The target is a bacterial nuclear transport factor 2 family protein.

Target sequence: MGLDEQVRRVADELEIRNLLARLAQMADDGDLNEYVQLFTEDGSWQGPDGGVRRGRADLLAGAQERRASGIQGPNTNTRHVVTTTVIQLAGDTATGRTYYHYYGNTQGVPEQRTMGVYEDEFRRTAQGWKMARRVIQGPPPP

Starting nanobody, numbered sequentially rather than by an antibody scheme: QVQLQESGGGLVQAGGSLRLSCAASGSISSIYRMGWYRQAPGKQREFVAISSIKGDPVAGSVKGRFTISRDNAKNTVYLQMNSLEPEDTAVYYCNVLGSRGSYWGQGTQVTVSA

All structures and binding effects described here are predicted by computation, and none has been measured in the laboratory.

## Design 1: Ile50Asn

With Ile50Asn in CDR2, the nanobody is expected to be a far weaker binder than the reference, the best design so far, which here is the starting sequence. Ile50 packs against target Glu65, whereas the mutant has no reliable predicted pose. A polar amide may be a poor substitute for a branched hydrocarbon against the nonpolar stem of glutamate.

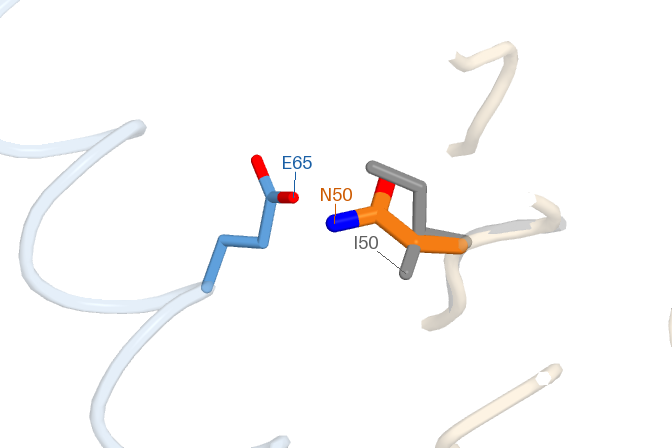
Ile50Asn laid onto the reference pose beside Glu65, with the old side chain in gray, the new one in orange and the target in blue. Dashes in these pictures mark polar contacts in a single prediction; only those that persist from model to model count as bonds in the text.

## Design 2: Leu97Asp

Leu97Asp, in CDR3, sharply decreases predicted affinity. Leu97 rests on Gly51 and Arg53 in a target strand, and the model cannot place the mutant with confidence. Although aspartate could in principle pair with arginine, the cost of stripping water from its charge may outweigh that attraction.

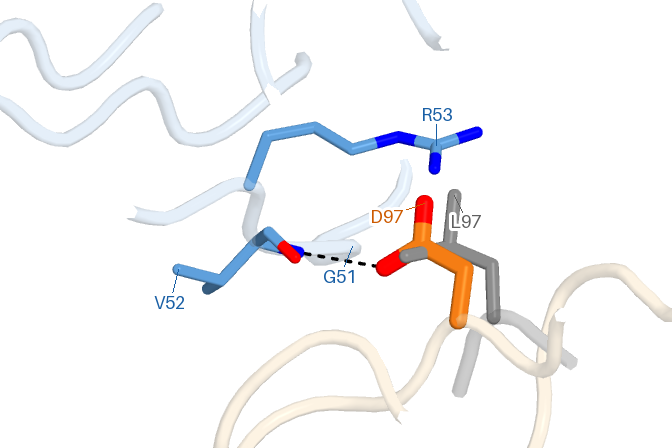
Leu97Asp with target Gly51, Val52 and Arg53.

## Design 3: Tyr32Asp

The CDR1 mutation Tyr32Asp leaves predicted affinity about the same. Tyr32 hydrogen-bonds to the backbone of target Asp49 and packs against that residue and Gly51. Aspartate gives up these contacts and brings a negative charge near Asp49, so the lack of a penalty suggests that this position contributes little.

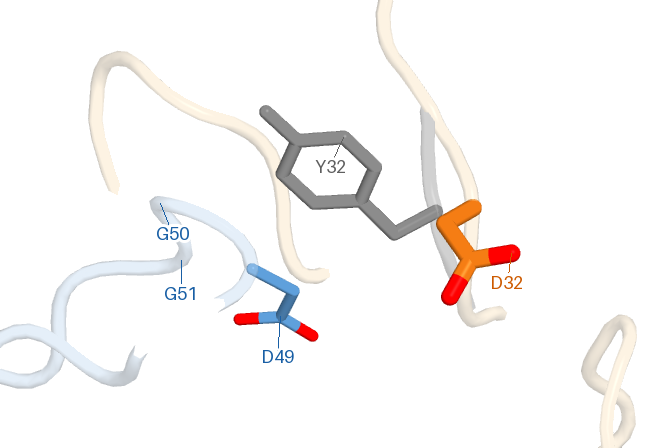
Tyr32Asp with target Asp49, Gly50 and Gly51.

## Design 4: Leu97Arg

Leu97Arg makes the nanobody much less likely to bind, by the model. Leucine's packing on target Gly51 and Arg53 gives way to an uncertain pose. The new side chain is longer and shares the charge of Arg53, so crowding and repulsion are both plausible causes.

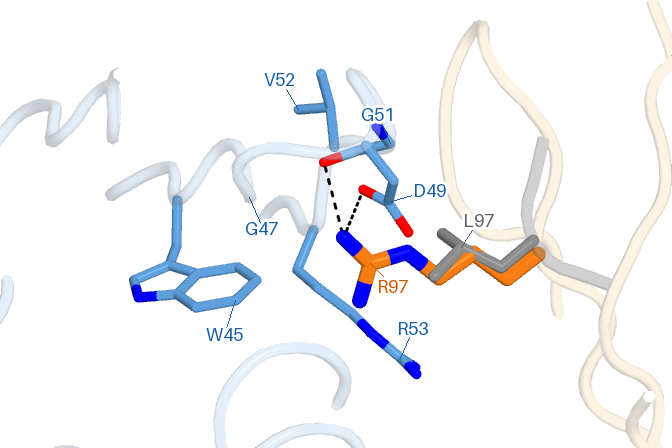
Leu97Arg with target Trp45, Gly47, Asp49, Gly51, Val52 and Arg53.

## Design 5: Asn95Asp

Predicted affinity falls steeply with Asn95Asp in CDR3. Asn95 hydrogen-bonds to target Arg53, and no dependable pose emerges for the mutant. Aspartate has nearly the same shape, which points to chemistry as the cause: it lacks the amide's hydrogen-bond donor and adds a negative charge that nearby target Asp58 may repel.

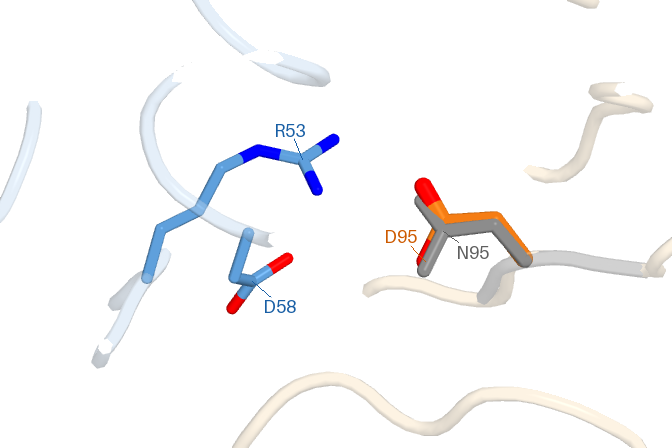
Asn95Asp laid onto the reference pose, with target Arg53 and Asp58.

## Design 6: Leu97Trp

The Leu97Trp mutant is expected to be a much weaker binder. Tryptophan is hydrophobic, like the leucine that lies against target Gly51 and Arg53, yet the model finds no convincing arrangement for the complex. The rigid indole ring is probably too large for the space along this strand.

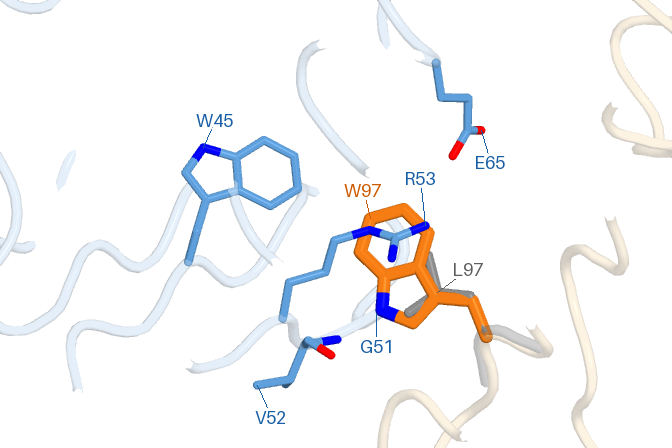
Leu97Trp laid onto the reference pose, with target Trp45, Gly51, Val52, Arg53 and Glu65.

## Design 7: Gly101Ile

Gly101Ile, in CDR3, causes a large decrease in predicted affinity. Gly101 only grazes target Val52, so its contacts do not explain why the mutant's pose becomes uncertain. Glycine permits backbone angles that a β-branched residue resists, and the loop may depend on that freedom.

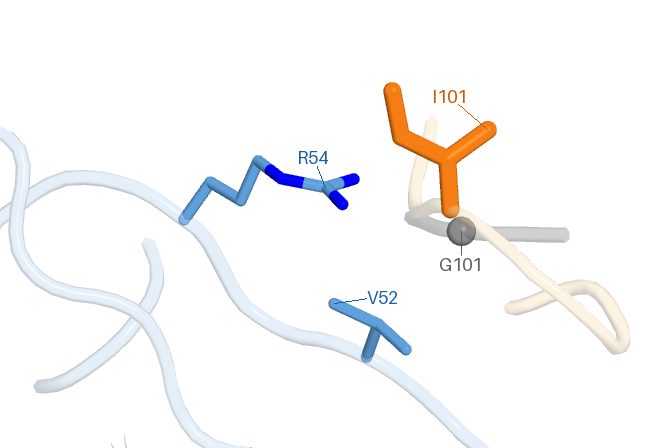
Gly101Ile with target Val52 and Arg54.

## Design 8: Ile50Val

With Ile50Val, the nanobody is expected to be a stronger binder, and this design becomes the reference. Valine packs against target Glu65 as isoleucine does, so the contacts give no clear reason for the gain. Taken with Ile50Asn, the result suggests a preference for a compact nonpolar side chain against this helix.

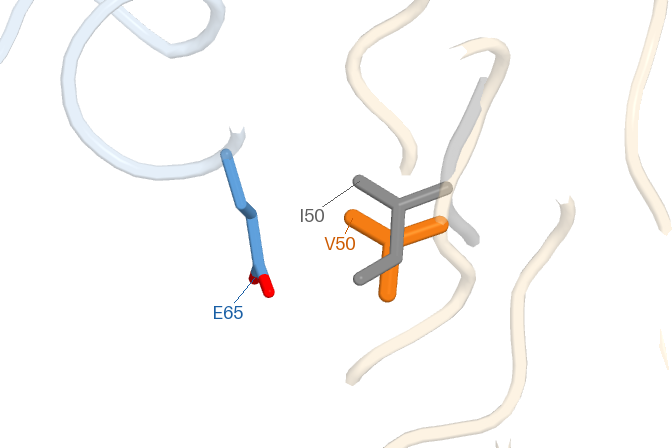
Ile50Val with target Glu65.

## Design 9: Asn95Trp

By the model, Asn95Trp leaves the nanobody far less likely to bind than the new reference. The small amide that hydrogen-bonds to target Arg53 becomes a bulky ring, and the pose is no longer well defined. Together with Asn95Asp, this suggests that both the size and the neutral polarity of asparagine matter.

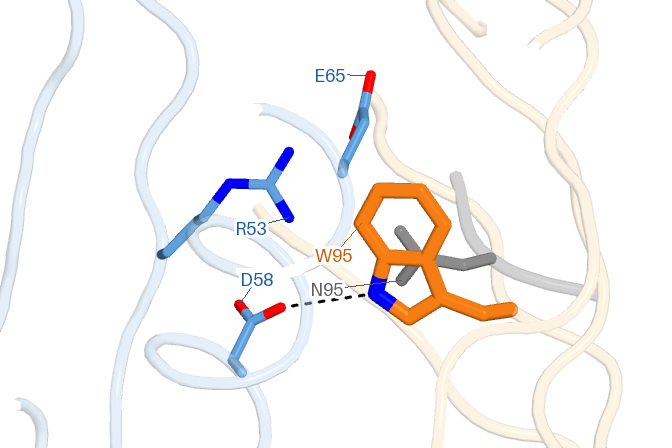
Asn95Trp with target Arg53, Asp58 and Glu65.

## Design 10: Pro57Val

Predicted affinity increases with Pro57Val in CDR2, and the reference now carries both Val50 and Val57. Proline packs against target Ser69, while valine reaches Ala68 as well. Its branched side chain probably covers these small helical residues more fully, although removing proline's constraint on the backbone could also help.

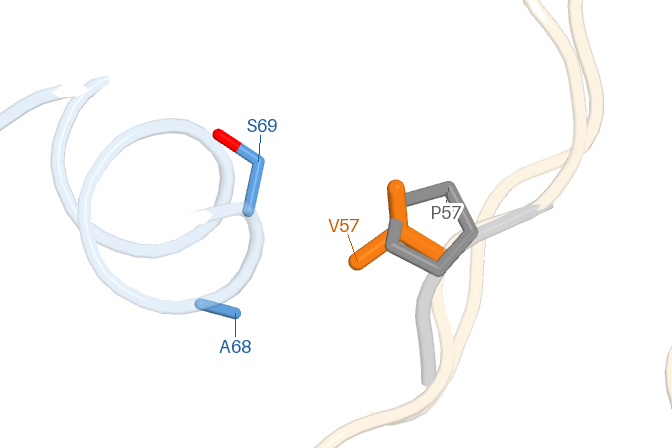
Pro57Val with target Ala68 and Ser69.

## Design 11: Ser99Lys

Ser99Lys, in CDR3, has little effect on predicted affinity and is not retained. Ser99 makes only glancing contact with target Gln46, Gly50 and Val52, and lysine merely brushes Gly50 and Val52. Its charged tip probably stays in solvent, where it neither helps nor hinders.

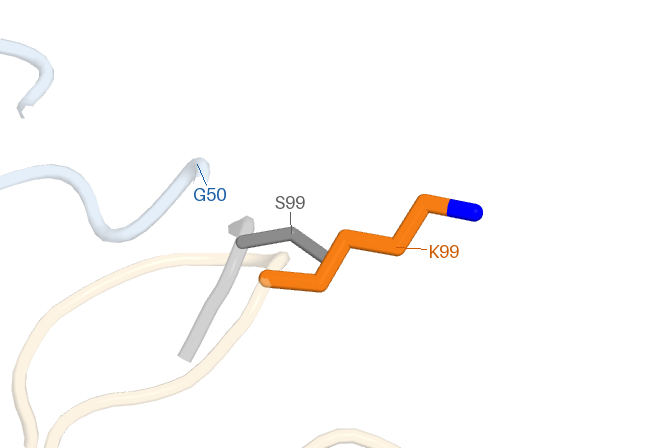
Ser99Lys with target Gly50.

## Design 12: Arg33Ser

Arg33Ser in CDR1 yields what is expected to be a far weaker binder. Arg33 forms salt bridges with target Asp49 and Glu65, whereas the short, uncharged serine scarcely reaches Glu65. The pose shifts: nanobody Arg45 loses its backbone hydrogen bond to target Gln64, Phe47 stops packing against that residue, and Leu97 separates from target Val52. By linking a target loop to a helix, the arginine appears to hold the wider interface in position.

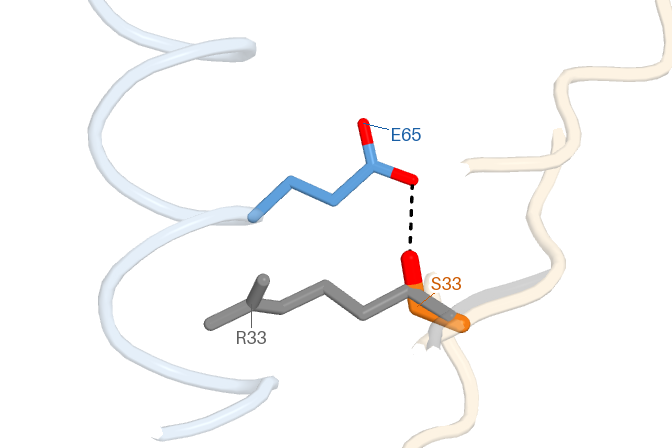
Arg33Ser with target Glu65, with the old binder laid onto the new pose.

## Design 13: Leu97Ile

The Leu97Ile mutant is about as likely to bind as the reference, by the model, and leucine stays. In the current reference, Leu97 packs against target Gly51, Val52 and Arg53, and isoleucine keeps the contacts with Gly51 and Arg53. Elsewhere, nanobody Arg33 gains packing against target Glu65, while nanobody Ser102 loses its hydrogen bond to Arg53. These changes may offset each other, and a neutral residue of leucine's size seems to fit.

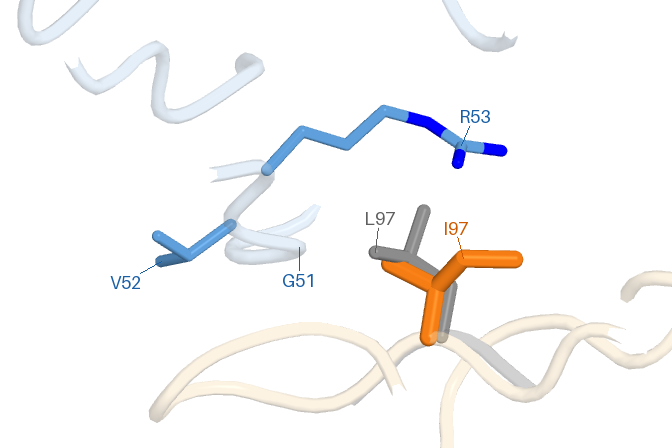
Leu97Ile with target Gly51, Val52 and Arg53.

## Design 14: Arg100Lys

Predicted affinity is essentially unchanged by Arg100Lys in CDR3, so the reference stands. Both residues hydrogen-bond to target Arg54 through their own backbone. A swap that preserves this main-chain contact and the positive charge presumably alters little at the interface.

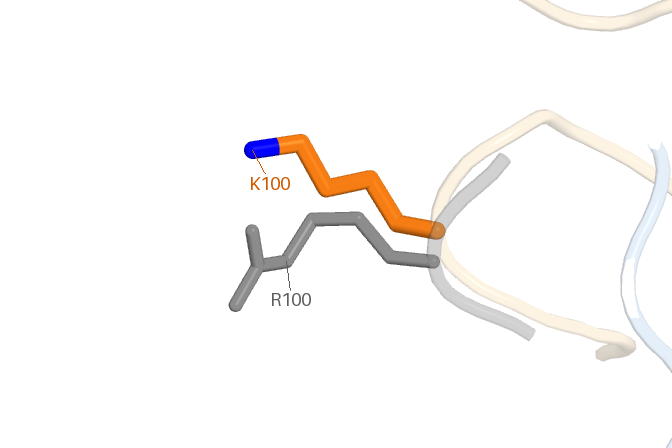
Arg100Lys, with no target residue close enough to be drawn.

## Design 15: Ser99Leu

Ser99Leu decreases predicted affinity. Serine's faint contacts with target Gln46, Gly50 and Val52 are replaced by packing against Gly50, so closer contact does not explain the result. Since lysine is tolerated here, the position may be exposed enough to favor a polar side chain over a hydrophobic one.

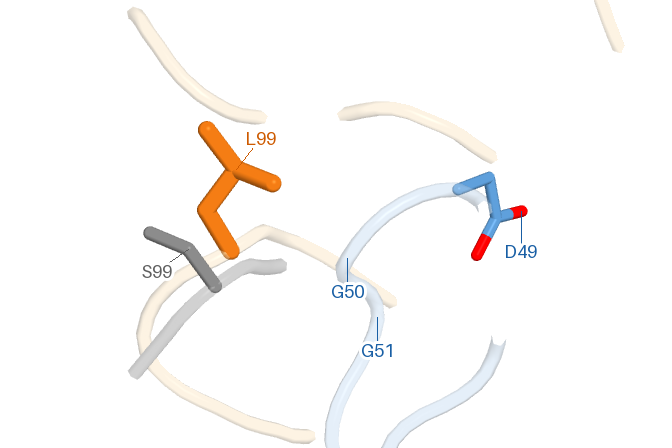
Ser99Leu with target Asp49, Gly50 and Gly51.

## Design 16: Leu97Asn

Leu97Asn makes the nanobody more likely to bind, by the model, and joins Val50 and Val57 in the reference. Where leucine packs against target Gly51, Val52 and Arg53, asparagine keeps the Arg53 contact and hydrogen-bonds to the backbone of Val52. The gain comes even though nanobody Ser102 loses its main-chain hydrogen bond with Val52. A small neutral amide probably suits the strand's exposed backbone, offering a hydrogen-bond donor without the charge of aspartate or arginine or the bulk of tryptophan.

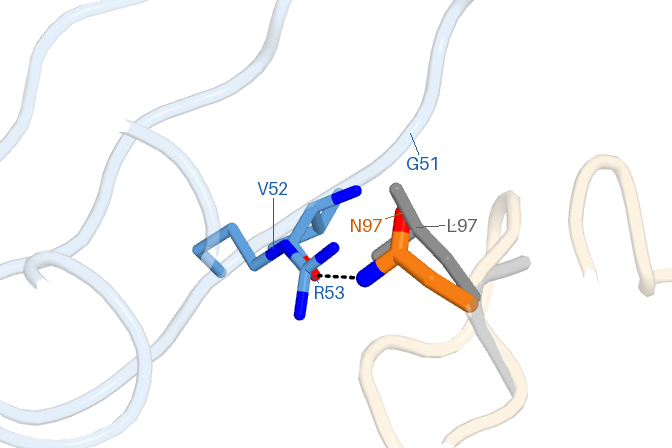
Leu97Asn with target Gly51, Val52 and Arg53.

## Design 17: Tyr32Leu

With Tyr32Leu, the nanobody is expected to be neither a stronger nor a weaker binder, and tyrosine is kept. Tyr32 now packs against target Asp49, Gly50 and Gly51, and leucine maintains the contacts with Asp49 and Gly50. As with Tyr32Asp, the aromatic ring appears dispensable.

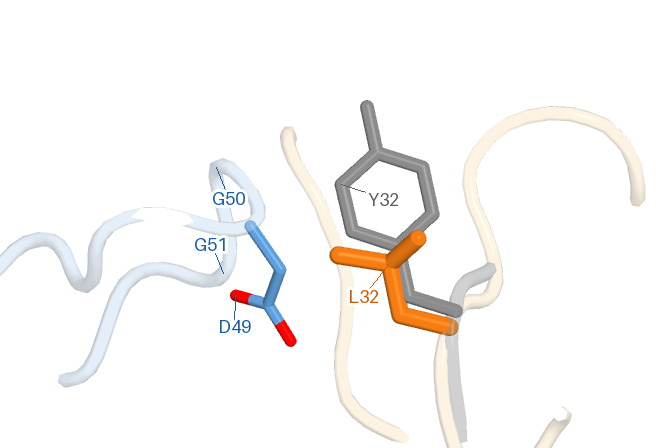
Tyr32Leu with target Asp49, Gly50 and Gly51.

## Design 18: Val57Ile

Val57Ile leaves predicted affinity close to that of the reference and is not adopted. Both side chains pack against target Ala68 and Ser69. Valine seems to cover this patch already, leaving little for isoleucine's extra carbon to add.

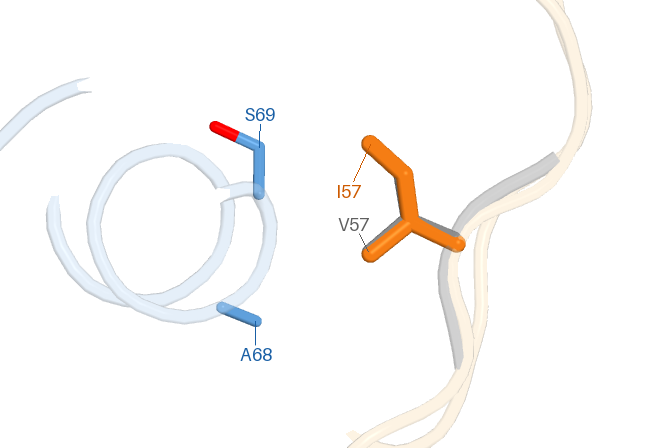
Val57Ile with target Ala68 and Ser69.

## The final design

The best design overall is design 16, which combines Ile50Val, Pro57Val and Leu97Asn. It is expected to be a far stronger binder than the starting nanobody, and its interface is modelled with confidence.

Final sequence: QVQLQESGGGLVQAGGSLRLSCAASGSISSIYRMGWYRQAPGKQREFVAVSSIKGDVVAGSVKGRFTISRDNAKNTVYLQMNSLEPEDTAVYYCNVNGSRGSYWGQGTQVTVSA

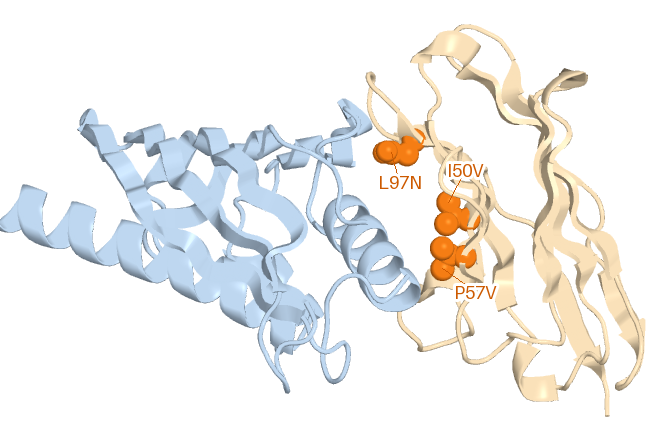
The final complex, with the target in pale blue, the nanobody in pale orange and the side chains that differ from the start as orange spheres.

## What the predictions favor

The predictions favor a long, positively charged side chain at nanobody position 33, where arginine bridges target Asp49 and Glu65. Along the target strand, they favor small neutral amides: Asn95 hydrogen-bonds to target Arg53, and Asn97 to the backbone of target Val52. Nanobody Gly98, Arg100 and Ser102 add hydrogen bonds to target Val52, Arg54, Arg53 and Asp58.

Against the target helix, branched nonpolar residues fare best, with valine at position 50 on Glu65 and valine or isoleucine at position 57 on Ala68 and Ser69. Framework residues Tyr37, Gln44, Arg45, Phe47 and Trp104 also contact the target between Ala57 and Ala68, although their contributions are untested.

Nanobody position 32 tolerates quite different side chains, and positions 99 and 100 accept lysine. The predictions argue against serine at 33, asparagine at 50, charged or bulky residues at 95 and 97, leucine at 99, and a large branched residue in place of Gly101.